Interviewer: The target is RNA polymerase sigma-70 factor from Bacteroidota: MPQSPEVHYWIEQITLFGDHQAFEKLYLHYYDHLFKFAFSIVKNEKSAEEIVSDTFLNIWRNRLRLLEIENIKLYLYVSVKNLSLRHIRKNKGRGTYWLDDHLIEEIGATTQNPEDLLVTKELFYTIQQAIEELPPKCKLIFKMVREDGMKYKEIAQLLSISVKTIDAQMAIASKRILESIKLSVKK

The starting minibinder is: MPNLTPSERARMLERMKEFMREAIESKLEEMTIIIALSIVFGLTDREARIELKEFLRETGMEGVYDVKV

A model of the two together, with the target as the first chain:
Amino acid sequence: MPQSPEVHYWIEQITLFGDHQAFEKLYLHYYDHLFKFAFSIVKNEKSAEEIVSDTFLNIWRNRLRLLEIENIKLYLYVSVKNLSLRHIRKNKGRGTYWLDDHLIEEIGATTQNPEDLLVTKELFYTIQQAIEELPPKCKLIFKMVREDGMKYKEIAQLLSISVKTIDAQMAIASKRILESIKLSVKK
Amino acid sequence: MPNLTPSERARMLERMKEFMREAIESKLEEMTIIIALSIVFGLTDREARIELKEFLRETGMEGVYDVKV
């Protein structure tokens, strides 16, 4: 089972005892990742919040079966994807342009060292900017791997693409990020 | 390192080597390479130093940088 011991414990407490505190921990553990993913699809903060909330309401309603889920992380992402796509269809009735039209919000989190502050800060901004400038599909896959800790097989299943495609996108991302670093250092 | 399957780890390592090769060929400073490895591949500072030192050893370029772990 590809889940951390903490997540497995929370699922046990939720399933066996209806433990509200374990449920809140599960929610907080995944909220930011799922919100970013929902937002990449619906491109609206309010809608993304509602989709994540609805996802967890469904988890609570079906809590007695949670231990039967082999990969809760993937299950949550699939649930968010389905609710997000339903939201798009309901609002416009258009076809799906999901992978071609994704936009991911910037994510900032840094630890500062006083002695290297100026160089480290500029380098972090350069890398962050390079990530945000990646092609939408490439950026989404890169963030799922690096920020969300998703395995290639999980992403392949979620996005209906091959592991080989994921490898190619990660190579493109790494190359573009390195090129941005090389340009910034020469200036 | 992230919690990766063996095949995912192998692909990540292969990608790190390509990254380091190009960075070294571009004459990036040692600290820049270490920080970039940390951010791009999700490594701690110590892990990034270990990976760079091992890559230099494997490729016979130990004289290019004096990496301390």

Designer: All structures and outcomes here are computed, with no binding measurements behind them.

Interviewer: The first design has F19L and S26G, in the binder's first helix. Phe19 rests on target Ser174 and Leu178, while Ser26 hydrogen-bonds to target Lys182. What happens?

Designer: It comes out behind in the prediction, so the start remains our baseline. No reliable pose emerges. Leucine may cover less surface and glycine may loosen the helix, but their effects can't be separated.

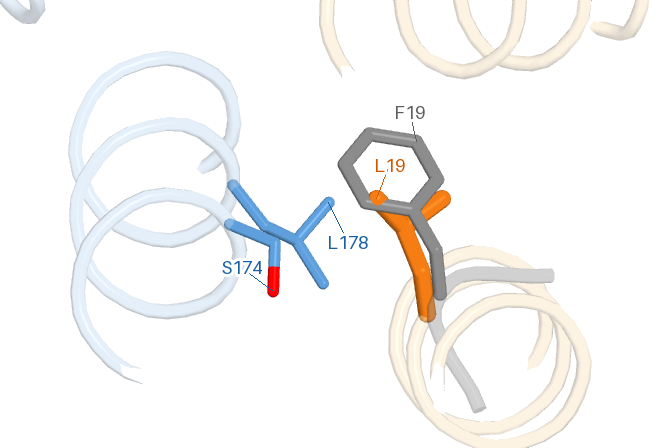
F19L beside target Ser174 and Leu178, with the old side chain gray, the new one orange and target residues blue. These views use one predicted model apiece and draw its polar contacts as dashes; the description keeps to bonds found in a majority of the models.

Interviewer: What about E8D with F19M? Glu8, also in the first helix, touches target Lys151 and Tyr152 and hydrogen-bonds to that tyrosine's backbone.

Designer: This pair comes out ahead and becomes the baseline. Asp8 keeps both interactions with target Tyr152, Met19 keeps phenylalanine's partners, and binder Arg11 gains target Val163. Flexible methionine may settle more easily, though such similar contacts don't really explain the gain.

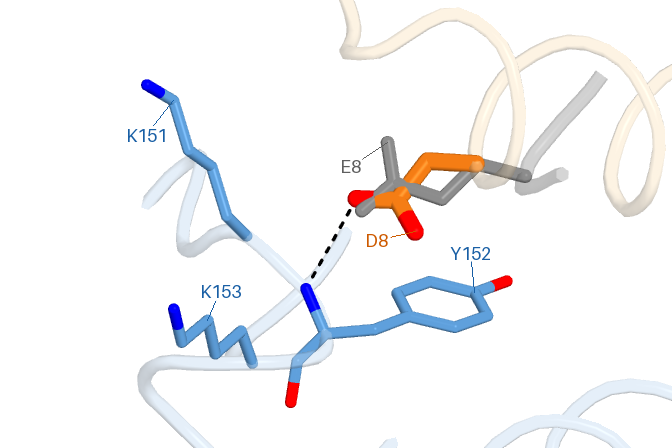
E8D near target Lys151, Tyr152 and Lys153.

Interviewer: Next come M19F and I35A. Met19 lies against target Ser174 and Leu178; Ile35, in the second helix, meets target Thr120, Leu123 and Phe124.

Designer: The prediction puts that behind. Phe19 has the same partners, but Ala35 reaches only target Val119. Alanine is probably too small to cover this largely hydrophobic patch.

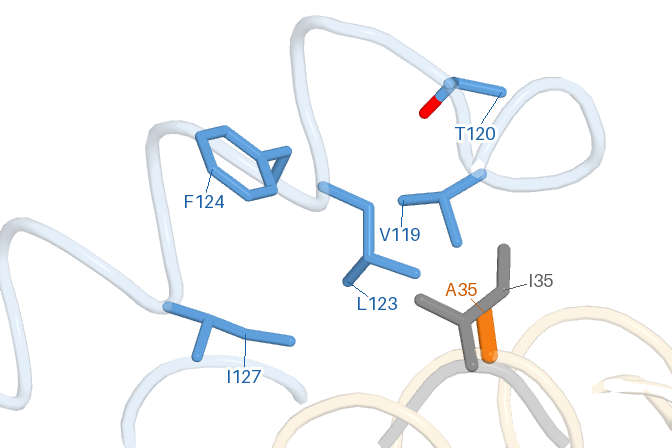
I35A with target Val119, Thr120, Leu123 and Phe124.

Interviewer: And L28F with F41M? Leu28, in a binder loop, leans on target Lys182, while Phe41 in the second helix just grazes target Arg146 and Ser174.

Designer: It falls behind. The binder sits differently, with Phe28 against target Phe124 and Tyr125, and Met41 making no lasting contact. The new ring may prefer aromatic neighbours at the expense of the original arrangement.

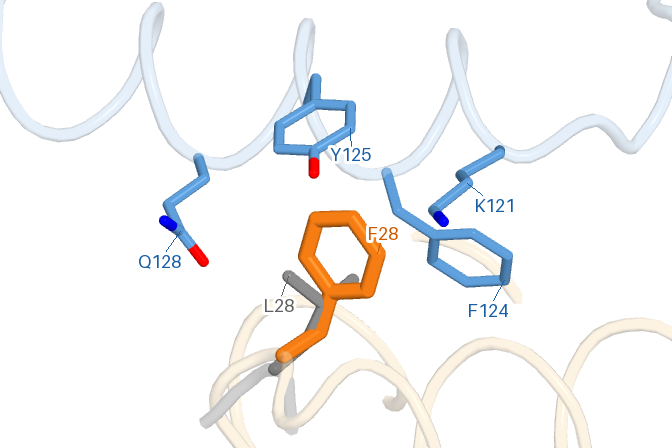
L28F near target Phe124 and Tyr125, with the old binder overlaid on the new pose.

Interviewer: Suppose we combine R11N, S26Y, L28Y and S38Q. Arg11 touches target Tyr152, Val163 and Asp167; Ser26 and Leu28 touch target Lys182; Ser38 skims target Ile107 and Arg146.

Designer: That comes out far behind. In a different pose, Tyr28 finds target Phe124 and Gln38 hydrogen-bonds to target Arg146, but Asn11 and Tyr26 lack steady partners. Losing a long, positive side chain beside target Asp167 plausibly contributes.

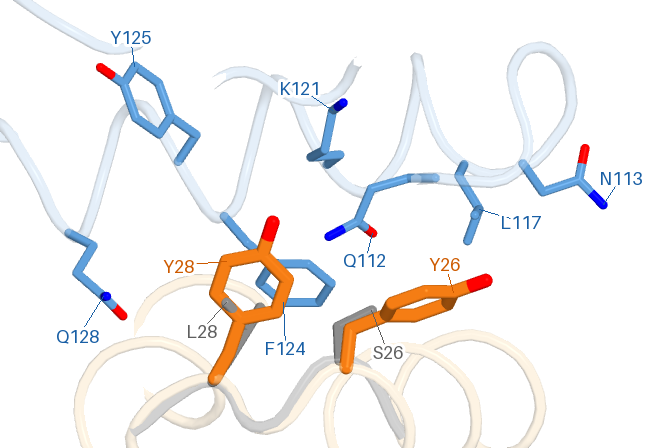
L28Y and S26Y with target Leu117, Lys121 and Phe124, the old binder overlaid on the new pose.

Interviewer: How do T32M and F41D fare? In the second helix, Thr32 contacts target Leu123, and Phe41 has only its glancing contacts.

Designer: They land far behind, without a dependable pose. Phe41 may support the binder's own fold, a job ill suited to charged aspartate, or the longer Met32 may crowd the interface.

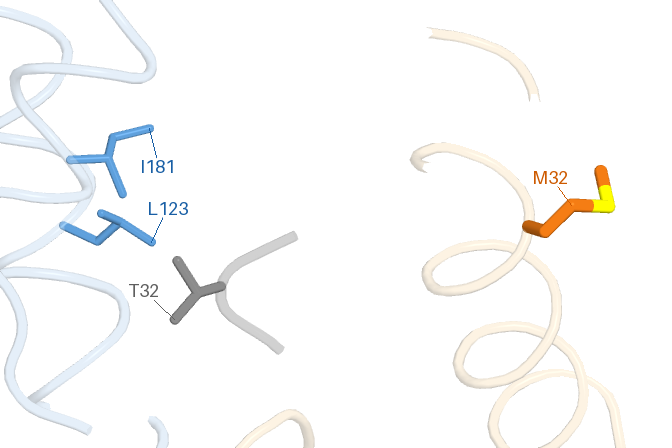
T32M near target Leu123 and Ile181, with the variant placed on the earlier pose.

Interviewer: Now R15T and I39H. Arg15 forms a salt bridge with target Asp167 and touches Ala171. Ile39 sits against target Phe124 and Ile127, with a backbone hydrogen bond to target Arg146.

Designer: The design comes out ahead, and both swaps join the baseline. Thr15 retains target Ala171 without the salt bridge, and His39 preserves isoleucine's contacts. A compact side chain may suit the spot facing that alanine, but no added contact explains the improvement.

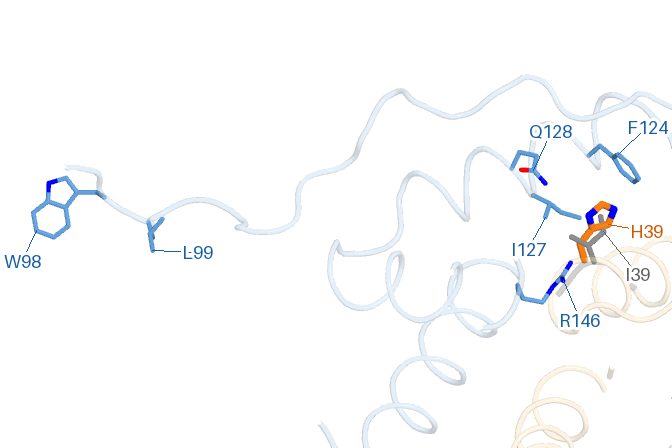
I39H among target Phe124, Ile127, Gln128 and Arg146.

Interviewer: Then D8E, M19F, I35M and H39I? On the target, Asp8 currently meets Tyr152, Met19 meets Leu178, Ile35 meets Leu123 and Phe124, and His39 meets Phe124, Ile127 and Arg146.

Designer: Together they move ahead in the prediction, and all four carry forward. Glu8 touches target Tyr152 and Val163, Phe19 covers target Ser174 and Leu178, and Ile39 keeps target Phe124 and Ile127. Met35 spans target Thr120, Leu123, Phe124 and Ile127. Its long, unbranched chain seems suited to that helix face, although it can't take sole credit.

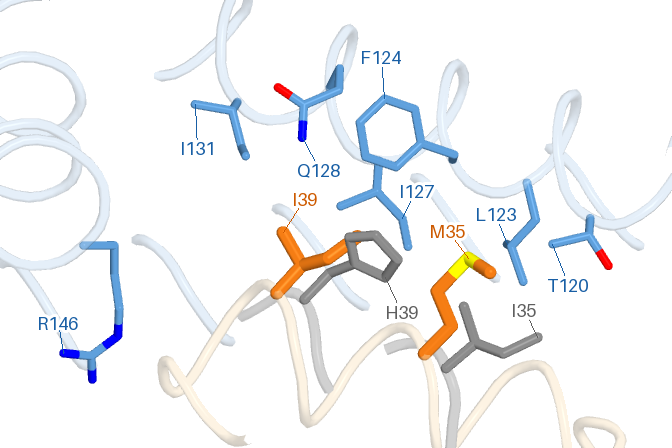
H39I and I35M against target Thr120, Leu123, Phe124 and Ile127.

Interviewer: What follows from E8D and A36I? Glu8 rests on target Tyr152 and Val163, and Ala36 only brushes target Ile127 and Ile181.

Designer: The design drops far behind. Ile36 reaches target Leu123, but the pose shifts, several first-helix contacts disappear, and Asp8 ends up beside the like charge of target Asp167. Since Asp8 is tolerated earlier, I suspect the bulk at position 36 displaces the binder.

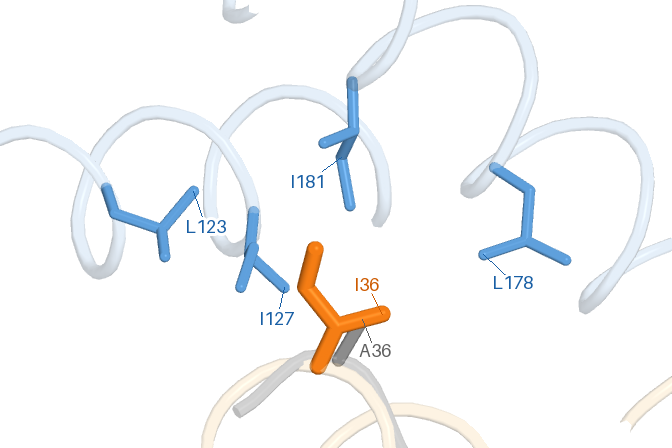
A36I with target Leu123, Ile127, Leu178 and Ile181.

Interviewer: Consider F19Q, E22D, I39E and V40I. Phe19 and Ile39 sit as before. Glu22 touches target Leu178 and pairs with Lys182; Val40 touches target Ser174 and Ile177, with a backbone hydrogen bond to Arg146.

Designer: This comes out far behind. Those contacts survive, and Gln19 adds target Lys175 while Glu39 hydrogen-bonds to target Gln128, though binder Met35 loses target Ile127. Burying polar groups against hydrophobic residues strips away their water, probably costing more than a new hydrogen bond repays.

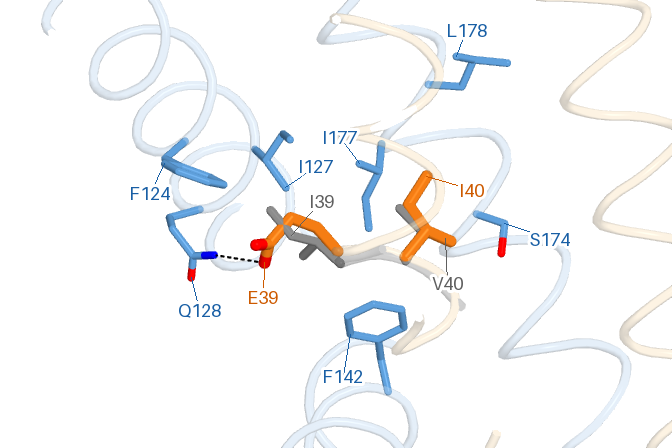
I39E and V40I near target Phe124, Ile127, Gln128, Ser174 and Ile177.

Interviewer: And L4A with F41L? Leu4, in the binder's opening loop, lies on target Tyr152; Phe41 hardly reaches the target.

Designer: The prediction places it far behind. Ala4 has no stable contact, and although Leu41 makes a backbone hydrogen bond to target Arg146, binder Thr15, Phe19 and Glu22 each lose some packing. Trimming these hydrophobic side chains may unseat the first helix.

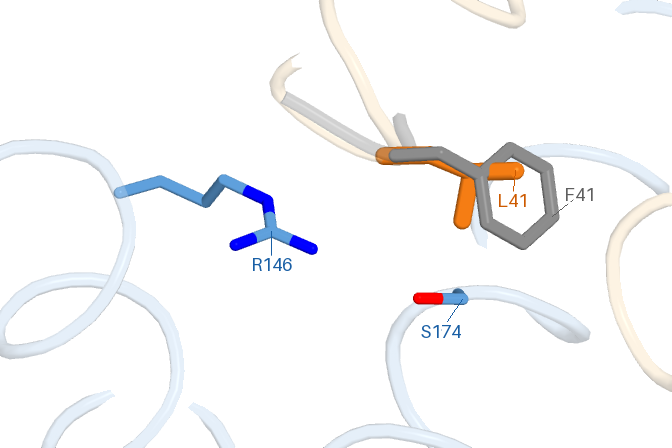
F41L beside target Arg146 and Ser174, with the old binder overlaid on the new pose.

Interviewer: How about F19L, E22R, M31Y and I39Y? Phe19 and Glu22 share target Leu178, Glu22 pairs with target Lys182, Met31 grazes target Thr120 and Leu123, and Ile39 covers target Phe124 and Ile127.

Designer: It ends up far behind, and its placement is uncertain. Arg22 would put a positive charge beside the target's lysine, and the tyrosines may be too bulky, but either explanation is an inference.

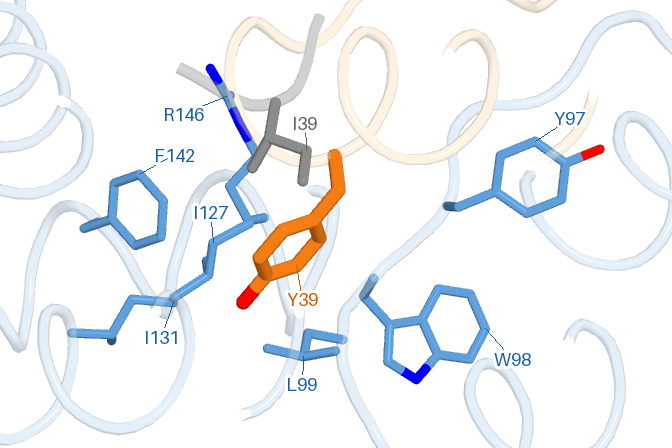
I39Y with target Ile127, Ile131, Phe142 and Arg146.

Interviewer: Take L4F, E8L, F19Y and V40L. Leu4 and Glu8 both contact target Tyr152, while Phe19 and Val40 share target Ser174 and touch Leu178 and Ile177 respectively.

Designer: That set also comes out far behind, with no trustworthy pose to inspect. Three side chains grow, so crowding is possible, and tyrosine brings a hydroxyl that may lack a partner.

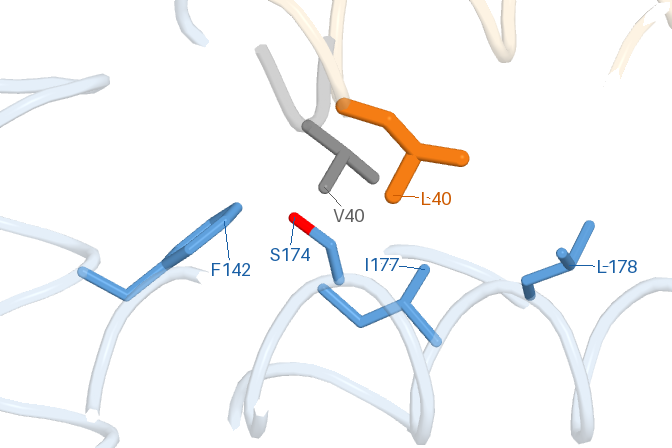
V40L among target Phe142, Ser174, Ile177 and Leu178.

Interviewer: What of M12S, S26A, M35A and K68Q? Met12 skims target Arg146, Ser26 touches target Lys182, Met35 spans the patch around target Leu123, and Lys68 has no regular partner.

Designer: They come out behind. Ser12 and Gln68 make no steady contact, and Ala26 still touches target Lys182. Ala35 meets only target Val119, while binder Glu22 loses its salt bridge and Ile39 loses target Phe124. As with the earlier alanine at 35, an underfilled patch is a likely cause.

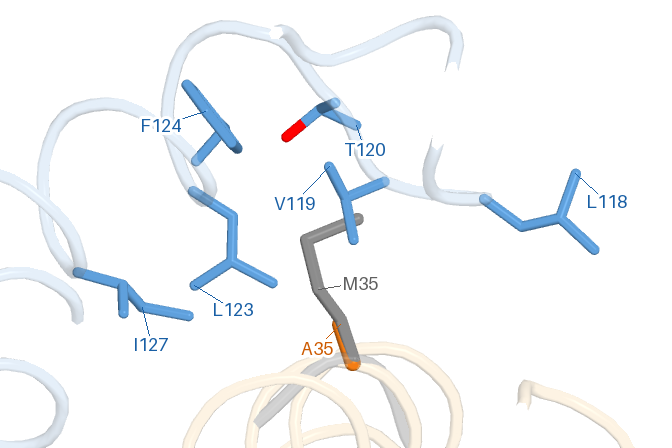
M35A with target Val119, Thr120, Leu123, Phe124 and Ile127.

Interviewer: And E22S with V40E? Glu22 has its salt bridge to target Lys182, and Val40 nestles against target Ser174 and Ile177.

Designer: The pair falls far behind in the prediction and yields no convincing pose. Serine can't form that salt bridge, and glutamate would bring charge into a largely hydrophobic spot, so both may hurt.

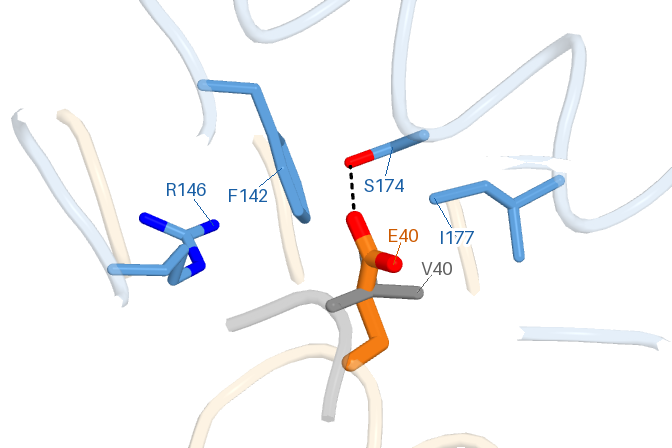
V40E near target Phe142, Arg146, Ser174 and Ile177.

Interviewer: Which design is best overall?

Designer: The baseline formed by D8E, M19F, I35M and H39I. Three of those restore starting residues, so its net swaps are R15T and I35M. It comes out far ahead of the start, with a confidently predicted interface.

Its sequence is: MPNLTPSERARMLETMKEFMREAIESKLEEMTIIMALSIVFGLTDREARIELKEFLRETGMEGVYDVKV

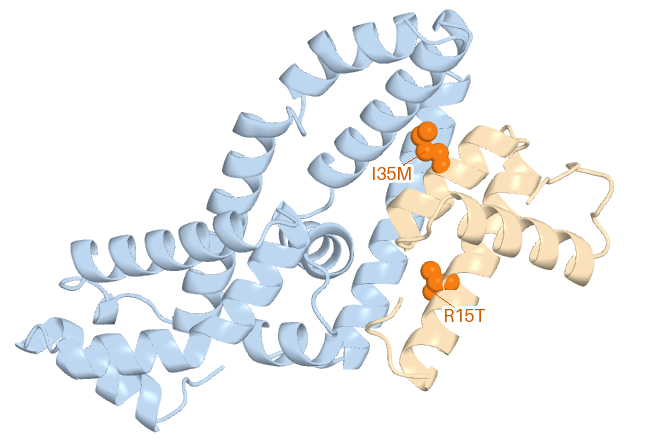
The whole final complex, target pale blue and binder pale orange, with the side chains changed by R15T and I35M as orange spheres.

Interviewer: So what does this target want from a binder?

Designer: The predictions favor well-fitted hydrophobic side chains on the second helix: Met35 across target Thr120, Leu123, Phe124 and Ile127, Ile39 beside it, and Val40 against target Ile177 with a backbone hydrogen bond to Arg146. Histidine is also tolerated at 39.

On the first helix, they favor phenylalanine or methionine at 19 over target Leu178, compact Thr15 facing target Ala171, and complementary charges, Arg11 for target Asp167 and Glu22 for target Lys182. Binder Leu4 and an acidic residue at 8 cover target Tyr152, while binder Ser26 and Leu28 flank the lysine.

They disfavor designs with alanine at 35, negative charge at 39 to 41, extra bulk at 36 or 40, aromatic rings at 28, or a replacement for Phe41. Because the swaps always come in groups, each single-position preference remains an inference.